Target, human IgGFc-binding protein (FCGBP): AECQAWGDPHYVTLDGHRFNFQGTCEYLLSAPCHGPPLGAENFTVTVANEHRGSQAVSYTRSVTLQIYNHSLTLSARWPRKLQVDGVFVTLPFQLDSLLHAHLSGADVVVTTTSGLSLAFDGDSFVRLRVPAAYAGSLCGLCGNYNQDPADDLKAVGGKPAGWQVGGAQGCGECVSKPCPSPCT

Starting nanobody, numbered sequentially along the chain: EVQLLESGGGEVQPGGSLRLSCAASGFRFDWYTINWYRQAPGKQREWVSNITSEGKTYYAESVKGRFTISRDNAKNTLYLQMSSLRAEDTAVYYCARNLREHYDVKYWGQGTLVTVKP

Folding the sequences together gives this model.
């Protein structure tokens, strides 16, 4: 299944739940809540969002995959580039037999041997594909991956800001409408 | 390639009306919040209004009740209906998708001049 964030921003979860969320902090997109299923690799995907002039909406500035004790970051601040552990690498990039990254049009695409795939277009469009082996084990903005869209935000009381993992307090409070000014 | 092209500016008398248009191409117009900004001679550029991808509208206090922003996603076009125009509305009007200068400056139009005669 695939989770997406695009534009100002729209989200669709691994279970097909759609919502909008205008926070400007760092949020958990997806991770195994209590560790990965037996035999599956642990990972964490986070997004950092920003205003781009208007205070009414935000956009995805960057997305970071933590896996295999490495941190891989894609960002609108440097489109078509990849940082691994804070250092720019040449694309295509290979980390042993574990993952590779390459350019596909505007996207930087990271894929793992387990079938995890992350793409970012350098502007606003994030795509995260997660193998079926993780079903029922995930949390974050992408939901719990249980084929029931109705419960994907239940763990945070229907408030996507509950998935904040970084940034200043208060920037996640614009969950029900665009934030004209409170996060400045 | 991203392009934003404003049109519809001109001279009007105080109390008059104008409708500005912004034709967009080279990106998914329906994904993004689009803004109107204006810059009067000798002043900093100021935000006027925006409309989100879902159609929610927001206005600067100085134009509330007089200006109406709208969009036609099928035509990739943004509009600003201006009424009850005043001398202080004289400015070059810009449409812009993103406003942060360091990597988004290419998402601005060239501007269209509105002159409200004294």
């Amino acid at each position: 299944a695939e989770c997406q964030a695009w534009g100002d921003p729209h989200y669709v979860t691994l279970d097909g739940h759609r919502f909008n969320f205008q926070g400007t902090c760092e949020y958990l997109l997806s991770a195994p809540c209590h560790g990965p299923p037996l035999g599956a690799e642990n990972f964490t995907v986070t997004v950092a969002n920003e205003h781009r002039g208007s205070q009414a909406v935000s956009y995805t500035r960057s997305v970071t995959l933590q896996i295999y004790n490495h941190s891989l970051t894609l960002s609108a601040r440097w489109p078509r580039k990849l940082q691994v552990d804070g250092v720019f690498v040449t694309l295509p990039f290979q980390l042993d037999s574990l993952l590779h990254a390459h350019l596909s049009g505007a996207d930087v695409v990271v894929t793992t041997t387990s079938g995890l795939s992350l793409a970012f277009d350098g502007d606003s469009f994030v795509r995260l594909r997660v193998p079926a082996a993780y079903a029922g084990s995930l949390c974050g903005l992408c939901g719990n991956y249980n084929q029931d869209p109705a419960d994907d935000l239940k763990a945070v009381g229907g408030k996507p800001a509950g998935w904040q993992v970084g940034g200043a307090q208060g920037c996640g409070e614009c969950v029900s409408k665009p934030c004209p000014s409170p996060c400045t | 390639e991203v392009q934003l092209l404003e049109s519809g500016g001109g001279e009007v008398q105080p109390g008059g009306s104008l409708r500005l248009s912004c034709a967009a191409s080279g990106f998914r117009f329906d994904w993004y919040t689009i803004n109107w900004y204006r810059q009067a001679p000798g002043k900093q550029r100021e935000w006027v209004s925006n409309i989100t991808s879902e159609g929610k509208t927001y206005y600067a206090e100085s134009v509330k009740g007089r200006f109406t922003i709208s969009r036609d996603n099928a035509k990739n076009t943004l509009y600003l209906q201006m009424s009850s125009l005043r001398a202080e509305d004289t400015a070059v009007y810009y449409c812009a998708r993103n406003l942060r200068e360091h990597y988004d400056v290419k998402y601005w139009g060239q501007g269209t001049l509105v002159t409200v005669k004294p």

All structures and outcomes here are predictions about the interface, and none has been tested by experiment.

## Step 1: N50F+T52H

Q: What happens when two binder CDR2 residues gain aromatic rings in N50F+T52H?

A: The pair is predicted to be harmful. Binder Asn50 hydrogen-bonds to target Ser54, whereas Phe50 rests against Ala56 and Pro180. Binder Thr52 lies against target Val57, while His52 only grazes Pro178. Binder Trp31 also loses its backbone bond to target Asp8. Neither substitution can be blamed alone, and the starting design remains the template, the best design so far.

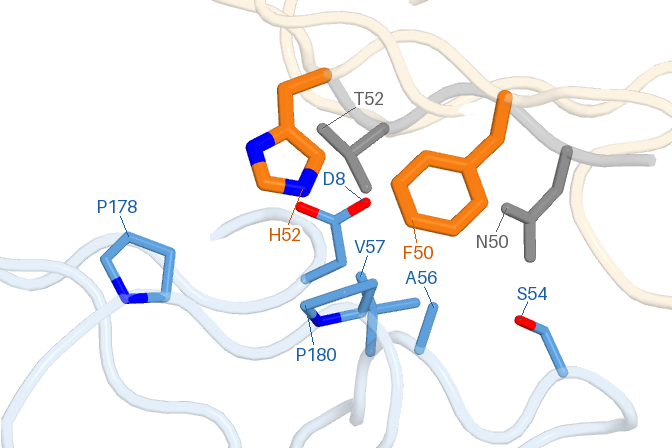
Close-up of N50F+T52H, with old side chains in gray, new ones in orange and target residues, including Ser54, Ala56 and Val57, in blue. In every panel, a dashed line is a polar contact in that particular model; the discussion ignores those that don't recur across predictions.

## Step 2: N50I

Q: How does a branched hydrophobic residue, N50I, fare in CDR2?

A: It is predicted to be harmful, so the template stays. Ile50 only brushes target Ser54 and Ala56, and its side chain cannot replace the hydrogen bond from Asn50 to Ser54. Binder Tyr103 also loses its bond to target Glu50. This spot probably prefers a polar partner.

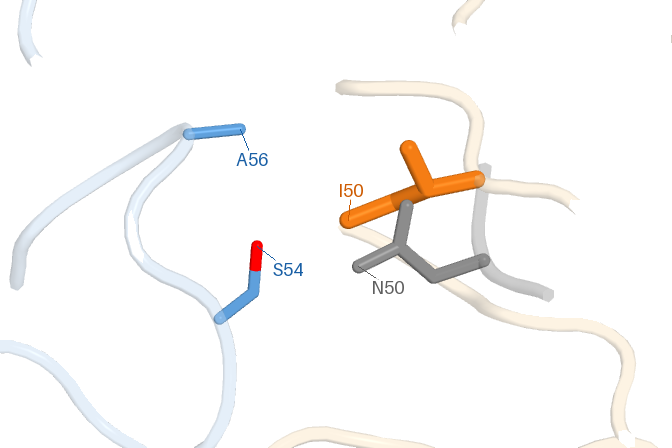
N50I is shown with target Ser54 and Ala56.

## Step 3: W31R

Q: What does W31R do by putting a positive charge in CDR1?

A: This substitution is predicted to be very harmful and is dropped. Binder Trp31 lies against target Trp6 and Phe125, and its backbone bonds to that of Asp8. With arginine, the binder cannot be placed reliably. A flexible, charged chain is probably a poor match for this aromatic patch.

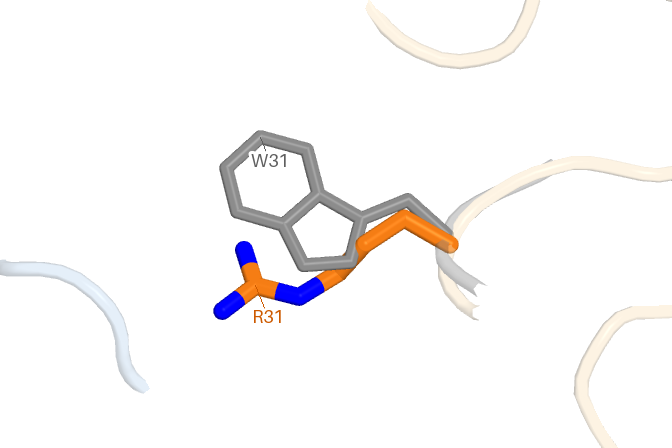
Close-up of W31R, with the old binder laid onto the new pose.

## Step 4: T33A+N50T

Q: What comes of T33A+N50T, with alanine in CDR1 and threonine in CDR2?

A: Together they are predicted to be helpful, and both enter the template. Ala33 gives up the side-chain bond from Thr33 to target Asp8, but keeps the backbone bonds to Asp8 and Tyr59 and the contact with Val57. Thr50 preserves the hydrogen bond to target Ser54 and adds packing against it. Threonine's hydroxyl and methyl groups may suit that loop, though the credit cannot be divided between the substitutions.

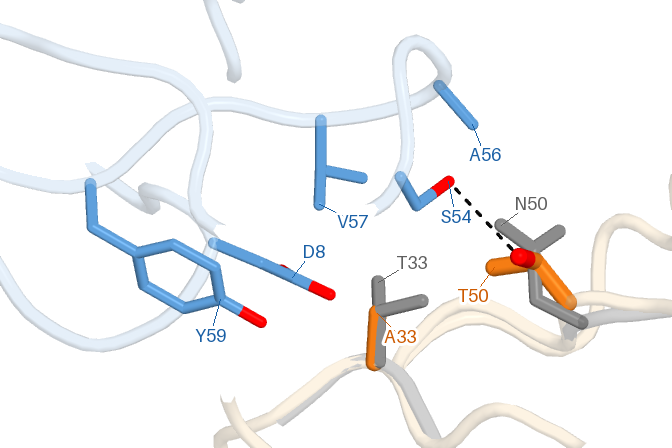
T33A+N50T is shown with target Asp8, Ser54, Ala56, Val57 and Tyr59.

## Step 5: N98G

Q: How does the design respond to glycine in CDR3, through N98G?

A: The change is predicted to be very harmful, and the template keeps Asn98. That residue rests against target Arg52, and with glycine no dependable binding arrangement emerges. Removing the side chain may both cost this contact and loosen CDR3.

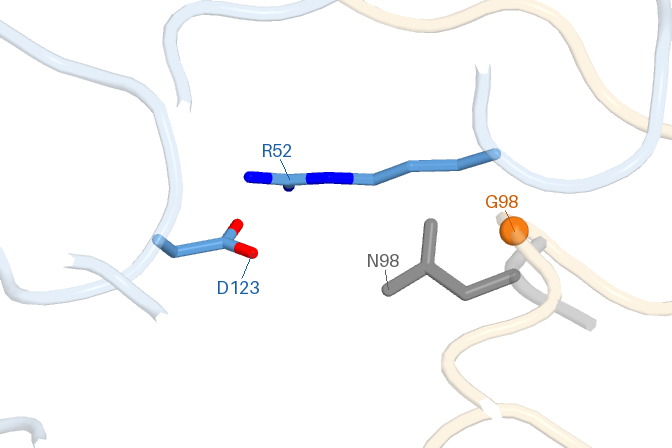
Close-up of N98G with target Arg52 and Asp123.

## Step 6: W31Y

Q: What follows when W31Y exchanges one aromatic residue for another in CDR1?

A: Tyrosine is predicted to be very harmful and is not kept. As with arginine, the binder's position becomes uncertain. Aromatic character alone seems insufficient: covering target Trp6 and Phe125 may take the larger double ring of binder Trp31.

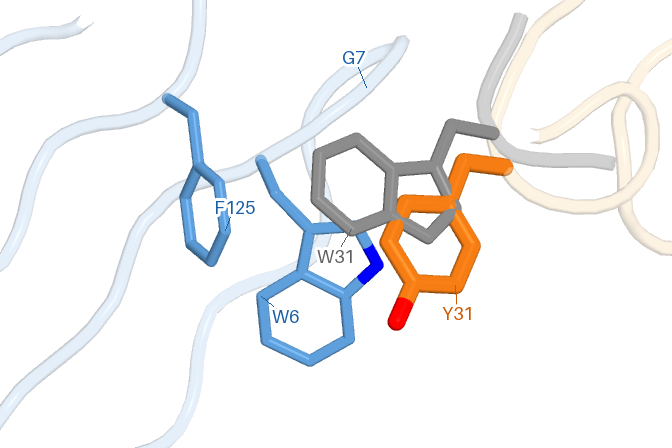
W31Y is shown with target Trp6, Gly7 and Phe125.

## Step 7: N98D

Q: What is the effect of turning a CDR3 amide into an acid with N98D?

A: N98D is predicted to be helpful and joins the template. Asp98 lies against target Arg52 just as Asn98 does, and its negative charge plausibly complements the arginine with little change in shape. Binder Arg100 gains a salt bridge to target Asp123, although it also nears the positive charge of Arg52. Binder Thr50 loses its packing against target Ser54.

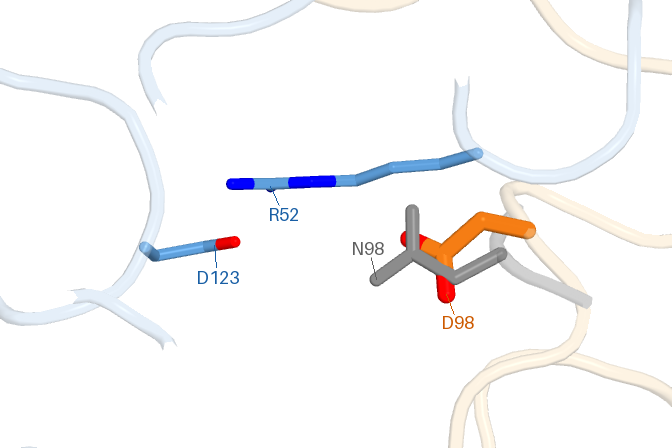
Close-up of N98D with target Arg52 and Asp123.

## Step 8: H102F

Q: How does a nonpolar ring perform in CDR3, as H102F?

A: It is predicted to be harmful, leaving the template unchanged. Binder His102 touches target Arg77 and Pro79, while Phe102 retains only Arg77. Binder framework residue Tyr37 also loses its hydrogen bond to the backbone of target Ser54. A ring with no polar group may be ill suited to these charged surroundings.

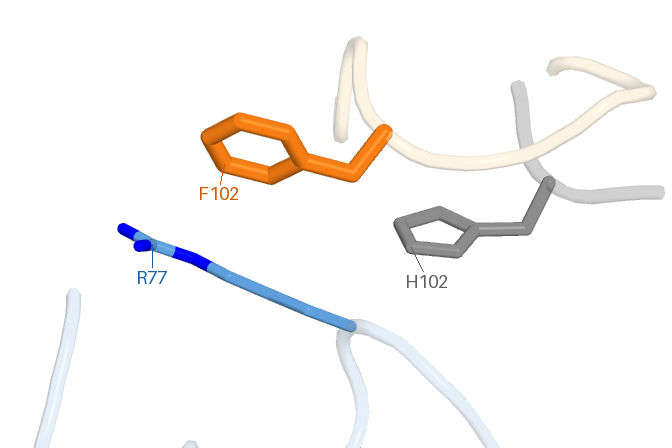
H102F is shown with target Arg77, the old binder laid onto the new pose.

## Step 9: R97N

Q: What happens when R97N makes a CDR3 side chain shorter and neutral?

A: The substitution is predicted to be very harmful and is set aside. Binder Arg97 forms a salt bridge with target Asp123, despite lying near the positive Arg52. Asn97 makes no lasting contact, and the binder shifts, losing the packing of its Tyr32 and Ala33 against target Ser124 and Val57, respectively. The bridge probably helps hold the whole binder in position.

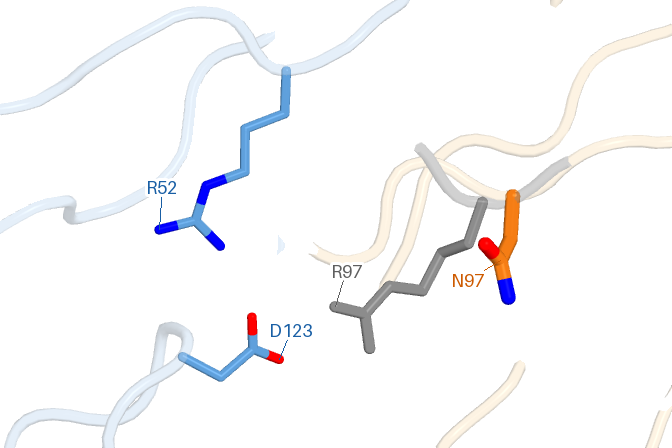
Close-up of R97N with target Arg52 and Asp123.

## Step 10: R100E

Q: What does a charge reversal in CDR3, R100E, bring?

A: It is predicted to be harmless, with no clear gain, so the template keeps Arg100. Glu100 only skims target Arg52, giving up both the salt bridge to Asp123 and the like-charge pairing with Arg52. These effects may cancel, and binder Tyr103 gains a bond to the backbone of target Ala76. Arg100 appears much easier to replace than Arg97.

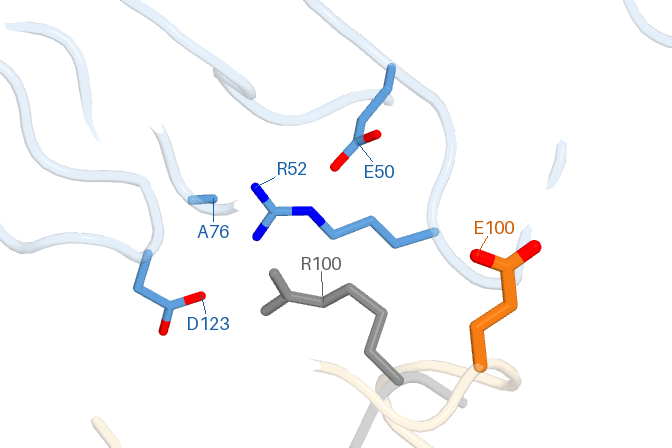
R100E is shown with target Glu50, Arg52, Ala76 and Asp123.

## Step 11: H102Y

Q: How does tyrosine compare with histidine in CDR3, in H102Y?

A: Tyrosine is predicted to be helpful and is carried into the template. Tyr102 keeps histidine's contact with target Arg77, trades Pro79 for Glu50 and Ala76, and hydrogen-bonds to Glu50. Since phenylalanine offers the same ring and is predicted to be harmful, the hydroxyl is the likely source of the gain.

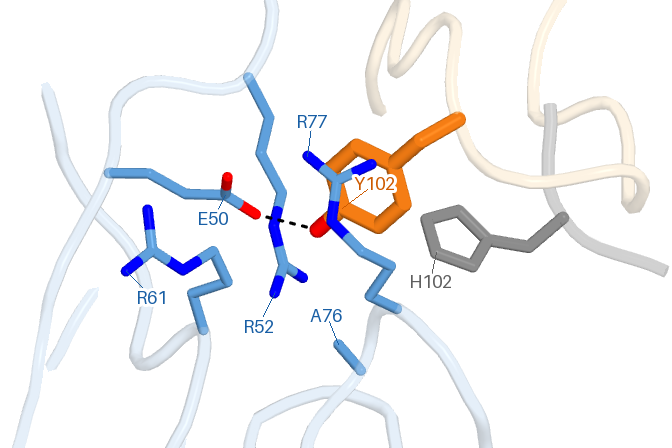
Close-up of H102Y with target Glu50, Ala76 and Arg77 among the residues drawn, the old binder laid onto the new pose.

## Step 12: T50Y

Q: What does tyrosine do in CDR2, as T50Y?

A: Here it is predicted to be very harmful, and Thr50 stays. The threonine hydrogen-bonds to target Ser54 and touches Ala56, while Tyr50 leans on Ser54 and Val57 without that bond. Binder Ala33 loses contact with target Val57, and binder Glu54 loses its bond to target Asn20. The ring probably carries its hydroxyl too far out and disturbs its neighbors.

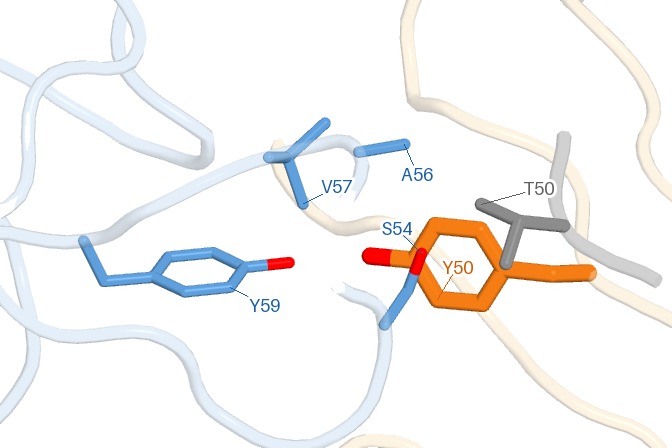
T50Y is shown with target Ser54, Ala56, Val57 and Tyr59.

## Step 13: L99Q

Q: What results when L99Q makes a CDR3 residue polar?

A: The change is predicted to be harmful, so the template retains Leu99. Both residues bond through their backbone to that of target Arg52, but only leucine also rests against Gly53. Glycine leaves the target's main chain exposed, and a nonpolar side chain may cover it better.

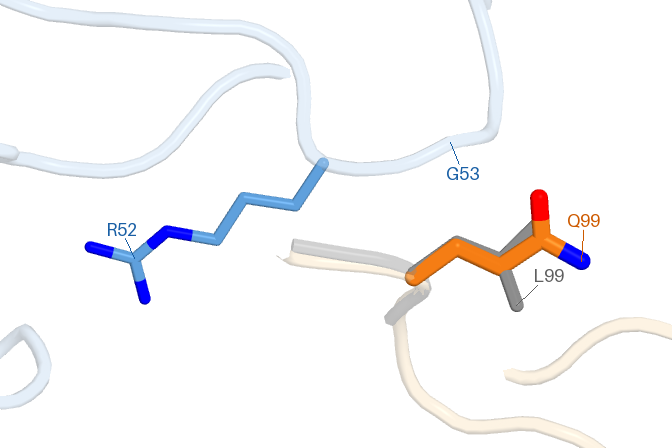
Close-up of L99Q with target Arg52 and Gly53.

## Step 14: S53R

Q: How does a long, basic side chain fare in CDR2, with S53R?

A: S53R is predicted to be harmful and is not adopted. Binder Ser53 bonds to target Asp8 through its backbone and to Asp8 and His10 through its hydroxyl. Arg53 merely lies against His10, forming no salt bridge with Asp8. Backbone bonds from binder Trp31 to target Asp8 and from binder Ala33 to target Tyr59 also disappear, suggesting that arginine is too bulky for this close fit.

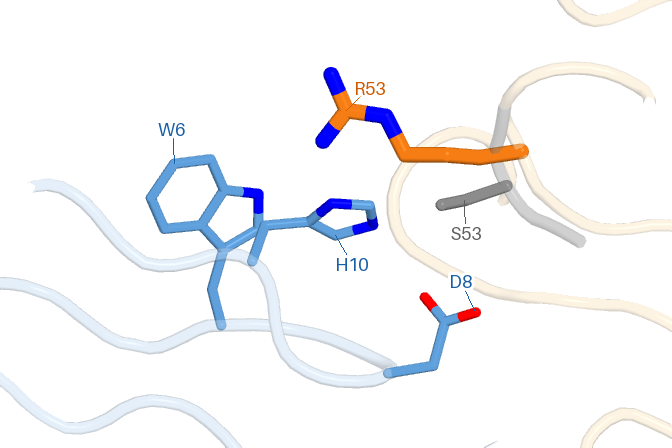
S53R is shown with target Trp6, Asp8 and His10.

## The final design

The best design carries T33A+N50T+N98D+H102Y. Its interface is modelled with confidence and is predicted to be far better than that of the starting nanobody.

Final sequence: EVQLLESGGGEVQPGGSLRLSCAASGFRFDWYAINWYRQAPGKQREWVSTITSEGKTYYAESVKGRFTISRDNAKNTLYLQMSSLRAEDTAVYYCARDLREYYDVKYWGQGTLVTVKP

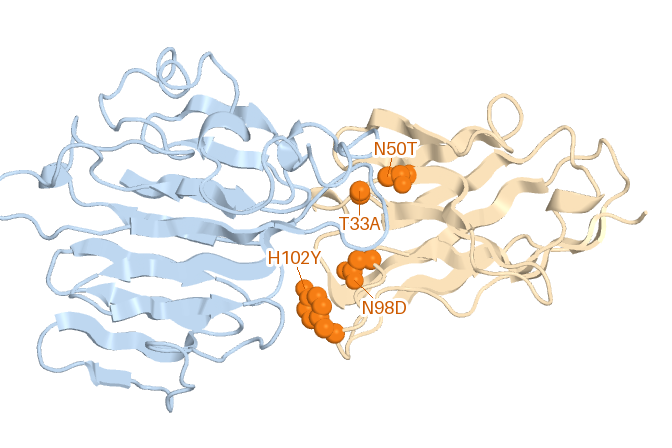
The whole final complex, with the target in pale blue, the binder in pale orange and side chains that differ from the start as orange spheres.

## What this target wants

In CDR1, the predictions favor tryptophan at 31 against target Trp6 and Phe125. Binder Tyr32, never varied here, hydrogen-bonds to target Asp123 and Ser124, while alanine suffices at 33, where the backbone supplies the hydrogen bonds.

In CDR2, they favor small polar side chains: threonine at 50 for target Ser54, and serine at 53 for target Asp8 and His10.

In CDR3, they favor arginine at 97 for target Asp123, aspartate at 98 beside target Arg52, leucine at 99 over target Gly53, and tyrosine at 102 reaching target Glu50. Position 100 accepts either arginine or glutamate.

The predictions argue against bulky or purely hydrophobic residues at binder position 50, arginine at 53, glycine at 98, glutamine at 99 and phenylalanine at 102, and against giving up Trp31 or the Arg97 salt bridge.